The target is a bacterial uracil-DNA glycosylase-like domain-containing protein.

Target sequence: MKPAAFVQELASYRFKDAFNPYADACPDFDTDEAPAIRCRNLEAVLDAAMVRGIHSFWIARDLGYRGGRRTGLALTDELHLAWHADLLGTAPLCRATKGPPVAERTASVVWRMLKSIEQPIFLWNVFPFHPHAAGQPMTNRCHTKSERLACKPLLEALIAALKPKHLVAIGRDAQSALADLDLDATAVRHPSYGGQNEFVGALEALYSVQGRSAPQTQLHLL

Starting nanobody (VHH), numbered sequentially: QVQLQESGGGLVQAGGSLKLSCTASGLTLSTSYVGWFRQIARKKREFVASITGILGLTNYLDSVKGRFIISRDDAKNTLYLQMNSLKPEDTAVYYCAAGRGGIGGGDGDPYDYWGQGTQVTVSS

Here is the predicted structure of the unmutated complex.
Amino acid sequence: MKPAAFVQELASYRFKDAFNPYADACPDFDTDEAPAIRCRNLEAVLDAAMVRGIHSFWIARDLGYRGGRRTGLALTDELHLAWHADLLGTAPLCRATKGPPVAERTASVVWRMLKSIEQPIFLWNVFPFHPHAAGQPMTNRCHTKSERLACKPLLEALIAALKPKHLVAIGRDAQSALADLDLDATAVRHPSYGGQNEFVGALEALYSVQGRSAPQTQLHLL
Amino acid sequence: QVQLQESGGGLVQAGGSLKLSCTASGLTLSTSYVGWFRQIARKKREFVASITGILGLTNYLDSVKGRFIISRDDAKNTLYLQMNSLKPEDTAVYYCAAGRGGIGGGDGDPYDYWGQGTQVTVSS
């Protein structure tokens, strides 16, 4: 699989009442180049993932309008683009939007946890687009069964190319959606709505990172 | 106008093979979501297989996986379904379907256009 071809396929998808960050631009906050920037961000992440190798996937349900819709990167808001680049050793990742950067609560918790883990982790969504209510583009809805079935081949292609040892479902809805696609994943509680401590505790146990003070790479640089 | 025309159906003995074709006019299959469905008498149509436009990523109904192969000839604007190791339960009318997106926010069907169908009958 070539990363550029995968991103081009992803950009060709269209769903009613869903924003495709690899093809669509929001007139309110996107630059004219936003879809191209988000495509390049994902290409850079995929290029690095294929070179470095991936231990596990973390898979959430859908892109959110404050995070992955803006950046083109699952579970990644604009404040964590540099952290994502450091995690996998990518080419620089760029903002696609105008005005001040926007934070997503889920991304902040996810990235604090990722900073403490030494394993290379690939981030994805069951539905890699932003589904919203009709006429309300700045809302989040659950993707439908037909939407996840249409996107199943994209996730299967990533699994076949990156060969992770583990799939981790971020939240019960993601776990249920993956099970519906016959994909076995270890579930952790979603960090939103009071789930933060359970999320962190489960992942610390899964990756055996209790007692570490800094990433291994950072320690060598000091 | 978009038209999809299926062909290649017929009678075959169990364990045999058939290859279905679907020729499109008014629509470029290589840039569309395309697939095959089947309808057993007095039942709802069920998904059989699909193929994406750029990477050629395929999806299959579990009961046909490993026996059926979806493919596309872009020069002929034609979709194929190679059906191997056919079983009597594969007996159905087979439909070609295509769409350019436009899936609704609910349980919308991604396919906007349908052929008239071709009968496949598998005898025991």
């Amino acid at each position: 699989m070539k990363p550029a071809a995968f991103v081009q396929e992803l950009a060709s998808y269209r769903f009613k009442d869903a924003f495709n960050p690899y093809a669509d631009a929001c007139p309110d906050f996107d630059t004219d180049e936003a879809p191209a920037i988000r495509c390049r961000n994902l290409e850079a992440v995929l290029d690095a993932a294929m070179v470095r190798g991936i231990h596990s996937f973390w898979i959430a349900r859908d892109l959110g309008y404050r995070g992955g819709r803006r950046t083109g990167l699952a579970l990644t808001d604009e404040l964590h683009l540099a952290w994502h680049a450091d995690l996998l050793g990518t080419a620089p990742l760029c903002r696609a939007t105008k005005g001040p950067p926007v934070a997503e609560r889920t991304a902040s918790v996810v990235w604090r946890m990722l900073k403490s883990i030494e394993q290379p982790i690939f981030l994805w969504n069951v539905f890699p687009f932003h589904p919203h209510a009709a006429g309300q583009p700045m809302t989040n809805r659950c993707h439908t069964k037909s939407e996840r079935l249409a996107c199943k081949p994209l996730l299967e292609a990533l699994i076949a190319a990156l060969k992770p040892k583990h799939l981790v479902a971020i939240g019960r809805d993601a776990q249920s959606a993956l099970a519906d696609l016959d994909l076995d994943a270890t579930a952790v509680r979603h960090p939103s709505y009071g789930g933060q401590n359970e999320f962190v505790g489960a992942l610390e146990a899964l990756y055996s990172v209790q007692g570490r003070s800094a990433p291994q790479t950072q320690l060598h640089l000091l | 106008q978009v038209q999809l025309q299926e062909s290649g159906g017929g009678l075959v003995q169990a364990g045999g093979s058939l290859k279905l074709s679907c020729t499109a006019s008014g629509l470029t299959l290589s840039t569309s979501y395309v697939g095959w469905f089947r309808q057993i008498a007095r039942k709802k149509r069920e998904f059989v297989a699909s193929i994406t436009g750029i990477l050629g990523l395929t999806n299959y109904l579990d009961s046909v996986k490993g026996r059926f192969i979806i493919s596309r000839d872009d020069a002929k604007n034609t979709l194929y379904l190679q059906m191997n190791s056919l079983k009597p339960e594969d007996t159905a009318v087979y439909y070609c379907a295509a769409g350019r997106g436009g899936i609704g926010g609910g349980d919308g069907d991604p396919y906007d256009y349908w052929g008239q169908g071709t009968q496949v009958t598998v005898s025991s």

Every structure and binding effect described here was predicted by computation, not measured.

## Design 1: Tyr33Trp + Gly56Tyr + Gly101Asp

One residue changed in each CDR of the starting nanobody, the first baseline. Tyr33, Gly56 and Gly101 had only grazed the target's Tyr13, Glu9 and Arg14, respectively. The combination was predicted to be strongly deleterious. No reliable pose emerged, so the contacts could not explain the loss.

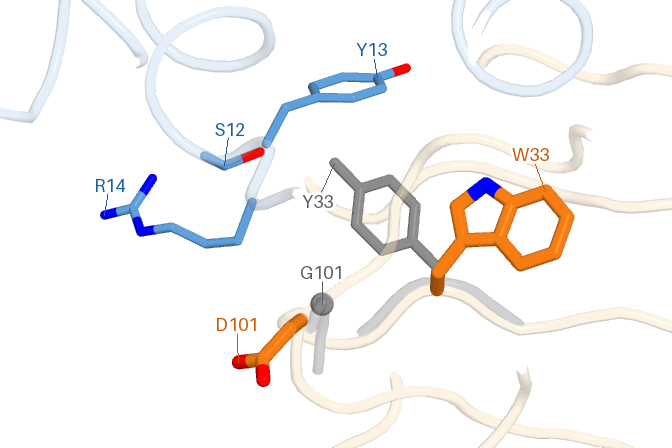
Gly101Asp and Tyr33Trp laid onto the baseline pose, with old side chains gray, new ones orange, and target Ser12, Tyr13 and Arg14 blue. Here and below, any dashes link polar atoms that lie close in one sampled model; a bond that most other predictions lack is treated as absent in the text.

## Design 2: Leu55Gln + Gly101Thr + Asp107Gln

Leu55 in CDR2 had rested against Ala5, Phe6 and Glu9 on the target's N-terminal helix, its backbone hydrogen-bonded to Glu9. In CDR3, Gly101 had brushed target Arg14, and Asp107 target Thr144 and Ser146. These changes were predicted to weaken binding greatly, and the complex could not be placed with confidence. Putting a polar amide on a hydrophobic patch may have contributed.

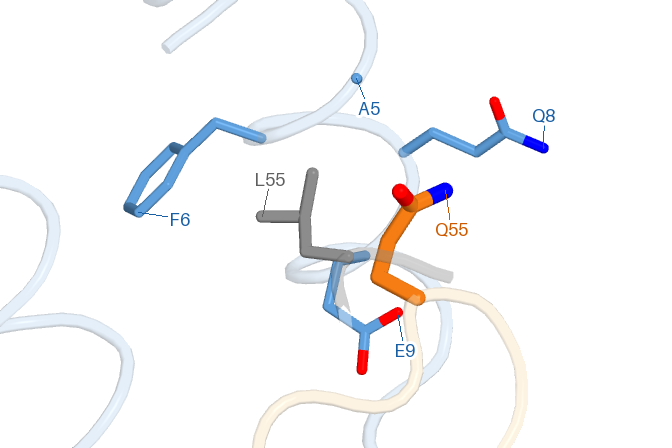
Leu55Gln beside target Ala5, Phe6, Gln8 and Glu9.

## Design 3: Thr52Ser + Gly105Leu

Thr52 in CDR2 had hydrogen-bonded to and packed against target Glu9, while Gly105 in CDR3 had scarcely reached target Lys16 and Glu147. The pair was predicted to be beneficial and became the baseline. The pose shifted: Ser52 kept the hydrogen bond, Leu105 met the target's helical Leu149 and Ala150, and binder Leu57 left target Ala157. Either the smaller hydroxyl-bearing residue or the added hydrophobic contact could have helped.

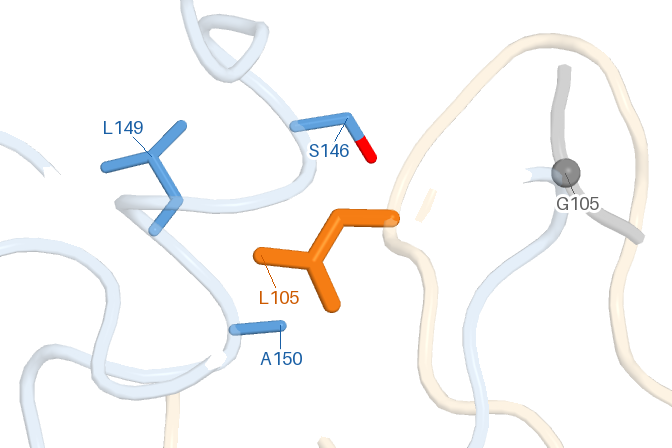
Gly105Leu near target Ser146, Leu149 and Ala150, with the old binder laid onto the new pose.

## Design 4: Ser52Thr + Ile103Arg

Ser52 had been hydrogen-bonded to target Glu9, and Ile103 in CDR3 had leaned on target Tyr13. Replacing both was predicted to be highly deleterious and left no dependable pose. Since threonine had been compatible with docking in the starting design, suspicion fell mainly on the charged arginine at a hydrophobic contact.

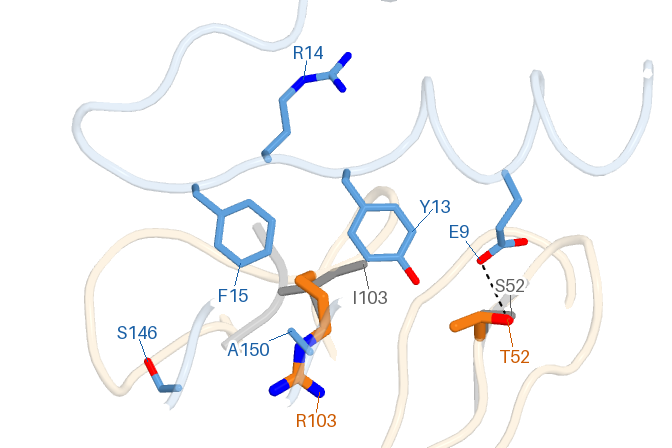
Ile103Arg and Ser52Thr with target Glu9, Tyr13, Arg14 and Phe15.

## Design 5: Ile54Leu + Gly101Asp + Leu105Glu

Ile54 in CDR2 had packed against target Gln8 and Glu9, bonding to the latter through its backbone. Gly101 had skimmed target Arg14, and Leu105 had covered target Leu149 and Ala150. Binding was predicted to weaken sharply, with no trustworthy pose. The new carboxylates may have been costly to bury, although the altered branching at 54 could also have mattered.

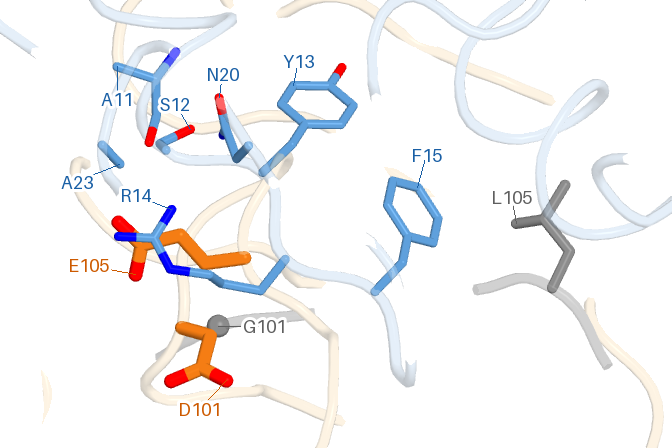
Leu105Glu and Gly101Asp laid onto the baseline pose, with target Ser12, Tyr13, Arg14 and Phe15.

## Design 6: Gly53Ala + Leu57Arg

Within CDR2, Gly53 had lightly touched target Glu9, and Leu57 had lain against target Pro153 and Leu154. This design was predicted to be strongly deleterious, and its docking was uncertain. Arginine probably suited that nonpolar helix surface poorly, or the loop may have needed glycine at 53.

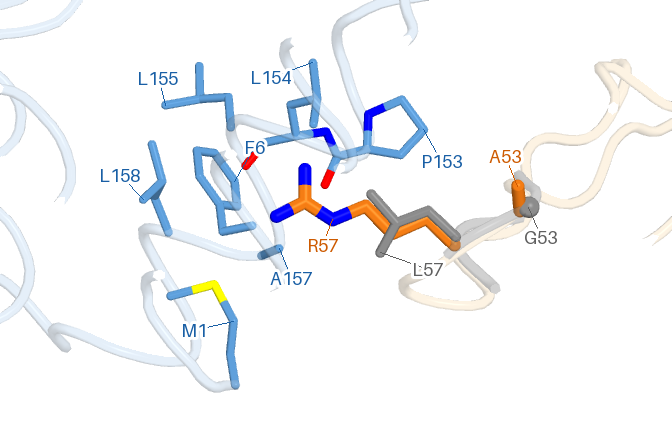
Leu57Arg and Gly53Ala laid onto the baseline pose, with target Phe6, Pro153, Leu154 and Ala157.

## Design 7: Tyr33Trp + Gly101Arg + Ile103Tyr

In the baseline, Tyr33 had no consistent contact, Gly101 just reached target Arg14, and Ile103 sat against target Tyr13. Together the changes were predicted to strengthen binding, and all were carried forward.

Trp33 packed against target Ser12 and Tyr13 and hydrogen-bonded to Ser12. Arg101 lay along target Ser12 and Arg14, bonded to the backbone of Tyr13 and formed a salt bridge with Asp24, which perhaps offset the nearby positive charge of Arg14. Tyr103 spanned the target's aromatic Tyr13 and Phe15. Fuller coverage of the helix end and the following loop probably explained the gain, though no single change could be credited.

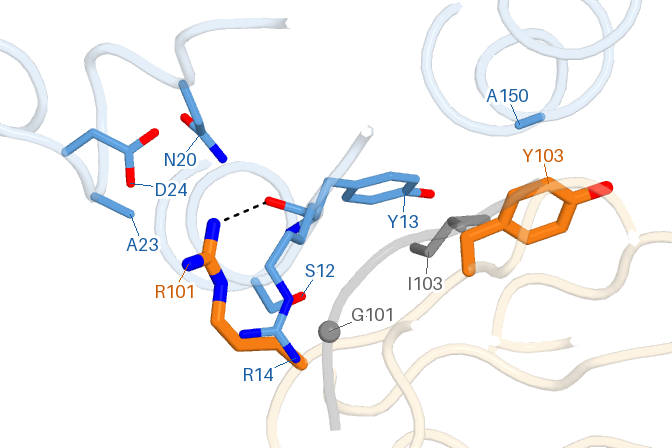
Gly101Arg and Ile103Tyr with target Ser12, Tyr13, Arg14, Asp24 and Ala150.

## Design 8: Leu105Gly + Pro110Gly

Leu105 by now rested on target Ser146. Pro110, also in CDR3, packed against target Arg14 and bonded to it through its backbone. The double change was predicted to be strongly beneficial, making this the baseline.

Gly105 only grazed Ser146, and Gly110 kept the backbone bond. Their neighbours gained contacts: binder Gly106 made a backbone hydrogen bond to Ser146, and binder Asp112 a salt bridge with Arg14. Trp33 also bonded to the backbone of target Ser12. The glycines may have let CDR3 settle into a better-fitting conformation.

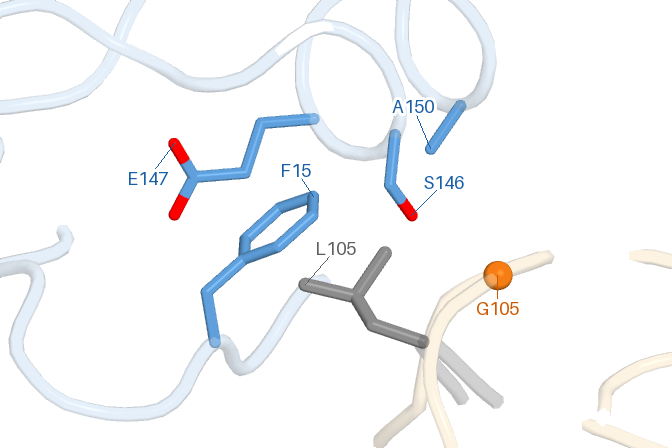
Leu105Gly near target Phe15, Ser146, Glu147 and Ala150.

## Design 9: Leu55Tyr + Asn59Tyr + Arg101Tyr

Leu55 had covered target Ala5, Phe6 and Glu9, while Asn59 in CDR2 had touched target Pro153 and bonded to the backbone of Leu149. Arg101 had engaged target Ser12 through Arg14, as well as Asp24. The tyrosines were predicted to weaken binding severely, and no convincing pose remained. They removed the charge needed for the salt bridge and may have crowded CDR2.

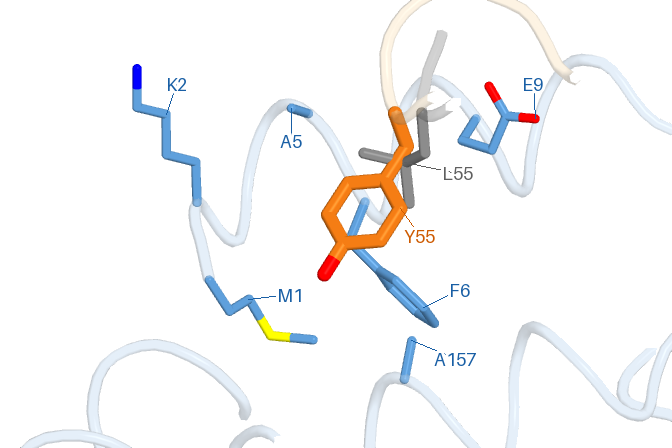
Leu55Tyr beside target Ala5, Phe6, Glu9 and Ala157.

## Design 10: Ser52Tyr + Arg101Ser

Ser52 had supplied a hydrogen bond to target Glu9, and Arg101 had stretched along the target loop to Asp24. The effect was predicted to be highly deleterious, with the binder's placement unresolved. Tyrosine was plausibly too large at 52, and serine too short to replace the arginine's contacts.

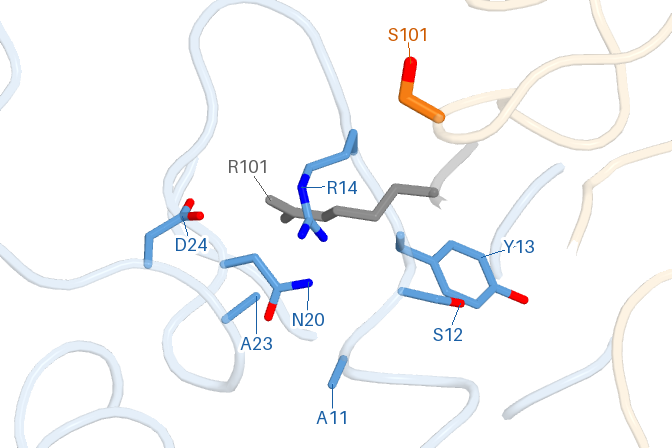
Arg101Ser with target Ser12, Tyr13, Arg14 and Asp24.

## Design 11: Trp33His + Arg101Gly + Gly106Leu

Trp33 had held target Ser12 and Tyr13, Arg101 the same stretch plus Arg14 and Asp24, and the Gly106 backbone target Ser146. This set was predicted to weaken binding. His33 and Gly101 made only glancing contacts, and binder Gly110 lost its bond to Arg14. Leu106 found target Leu149 and Ala150, but that packing apparently could not make up for the lost polar network.

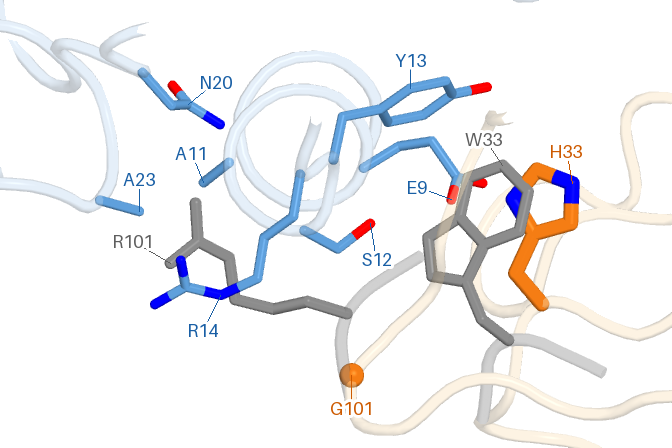
Arg101Gly and Trp33His with target Glu9, Ser12, Tyr13 and Arg14.

## Design 12: Ser52His + Ile54Asn

Ser52 and the Ile54 backbone had both bonded to target Glu9, with the isoleucine lying across Ala5, Gln8 and Glu9. The replacements were predicted to be strongly deleterious and gave no reliable complex. Histidine may have crowded Glu9, while asparagine offered the helix less nonpolar surface.

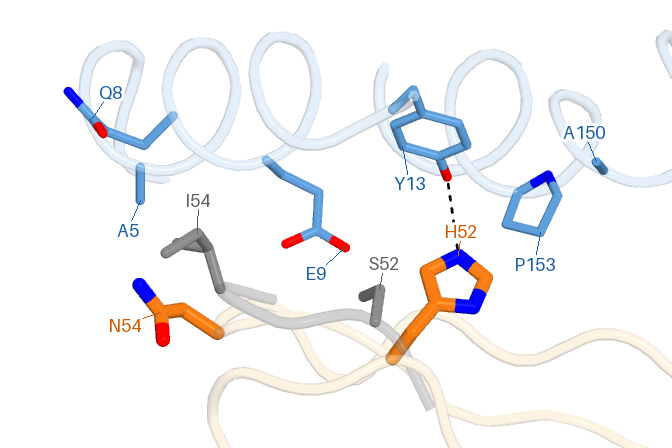
Ile54Asn and Ser52His with target Ala5, Gln8, Glu9 and Tyr13.

## Design 13: Leu57Ile + Gly104Ile

Leu57 had packed against target Pro153, and Gly104 in CDR3 had brushed target Ala150. The pair was predicted to be deleterious. Ile57 retained Pro153, and Ile104 reached target Tyr13, Phe15 and Ala150. However, binder Asn59 lost its hold on target Leu149 and Pro153, and Trp33 its bond to the target's Ser12 backbone. Added bulk may have displaced these existing contacts.

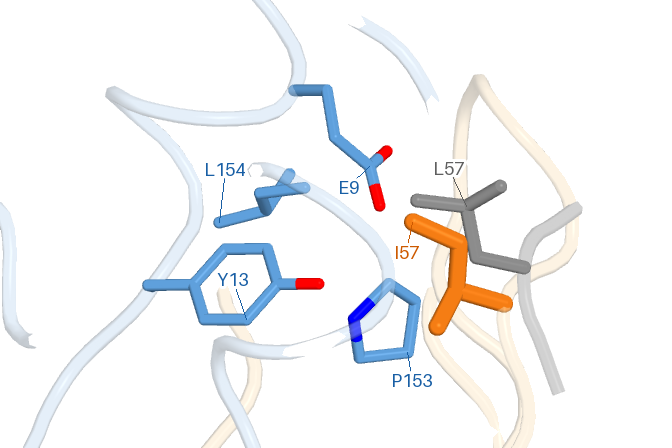
Leu57Ile with target Glu9, Tyr13, Pro153 and Leu154.

## Design 14: Ile54Phe + Gly102Leu + Gly104Tyr

Ile54 had lain on target Ala5, Gln8 and Glu9. In CDR3, Gly102 had paired backbone to backbone with target Ser12 and Arg14, and Gly104 had skimmed Ala150. Enlarging all three was predicted to weaken binding greatly.

Phe54 and Leu102 preserved their predecessors' contacts, while Tyr104 packed against target Tyr13, Phe15 and Ala150 and made backbone bonds with Arg14 and Lys16. Yet Trp33 loosened its grip on target Ser12, and Asn59 lost its bond to target Leu149. Crowding was plausible, but the contacts did not fully explain so large a loss.

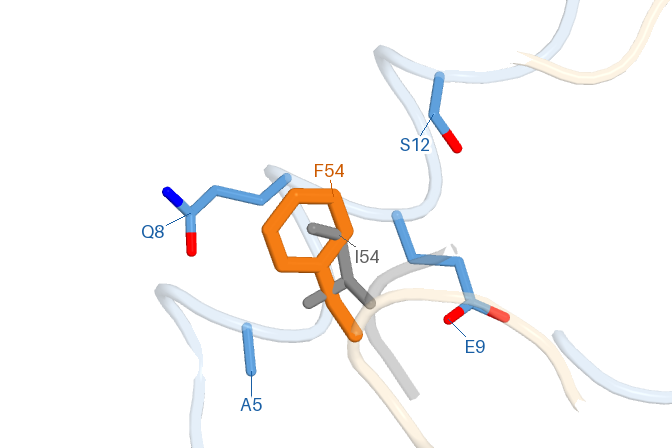
Ile54Phe beside target Ala5, Gln8, Glu9 and Ser12.

## Design 15: Ser52Asn + Gly104Tyr

Ser52 had bonded to target Glu9, whereas Gly104 had hardly touched target Ala150. This combination was predicted to be highly deleterious, without a credible pose. Asparagine may have missed serine's hydrogen-bond geometry, and the tyrosine may have been too bulky.

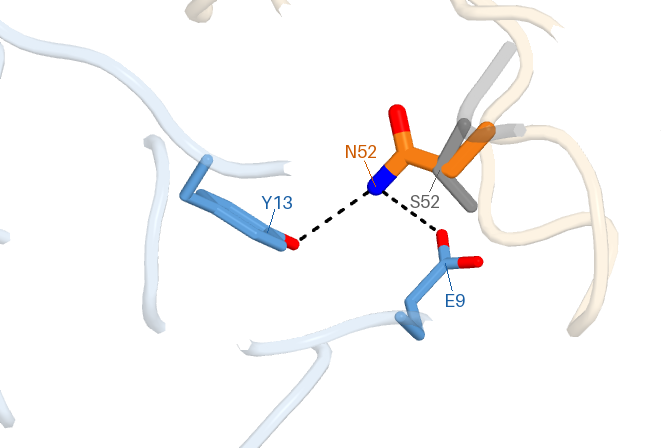
Ser52Asn with target Glu9 and Tyr13.

## Design 16: Gly102Ala + Gly105His

Gly102 had paired with the backbone of target Ser12 and Arg14, and Gly105 had grazed target Ser146. Binding was predicted to weaken sharply. Ala102 stayed paired only with Arg14, and His105 met target Leu149 and Ala150. Trp33 lost part of its contact with Ser12, and Arg101 its salt bridge to target Asp24. The added side chains probably disturbed the fit of CDR3 against the target loop.

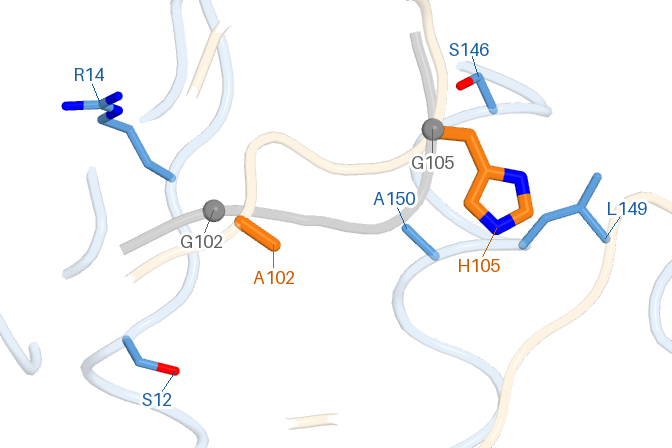
Gly102Ala and Gly105His with target Ser12, Arg14, Ser146, Leu149 and Ala150.

## The final design and what the predictions favor

Design 8 was the best overall, with a confidently modelled interface and much stronger predicted binding than the start. It carried Tyr33Trp + Thr52Ser + Gly101Arg + Ile103Tyr + Pro110Gly, position 105 having returned to glycine.

Final sequence: QVQLQESGGGLVQAGGSLKLSCTASGLTLSTSWVGWFRQIARKKREFVASISGILGLTNYLDSVKGRFIISRDDAKNTLYLQMNSLKPEDTAVYYCAAGRRGYGGGDGDGYDYWGQGTQVTVSS

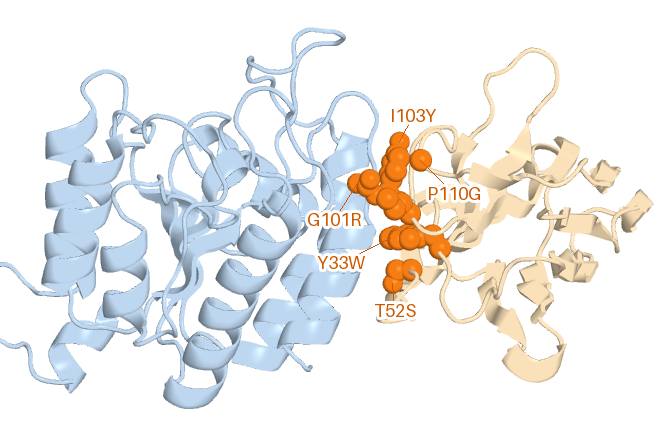
The final complex, with the target pale blue, the binder pale orange and side chains that differ from the start as orange spheres.

On the target's N-terminal helix, the predictions favor a small hydroxyl side chain at binder position 52 for Glu9, with aliphatic residues at 54 and 55 that cover the helix and bond to Glu9 through their backbones. On the other helix, binder Leu57 and Asn59 supply packing against target Pro153 and a hydrogen bond to the Leu149 backbone.

Around target Ser12 to Phe15, they favor a large, hydrogen-bonding aromatic at binder position 33, an arginine at 101 that reaches target Asp24, and an aromatic at 103. An acidic residue at 112 pairs with target Arg14. Glycines at 102, 104, 105, 106 and 110 appear to let the CDR3 backbone approach closely and make its own hydrogen bonds.

Because changes always came in groups, these preferences remain inferences. The predictions argue against larger residues at 52, polar or charged replacements at the hydrophobic contacts, and loss of Arg101. They also disfavor filling in the final CDR3's glycines, since the new packing repeatedly came with the loss of existing hydrogen bonds.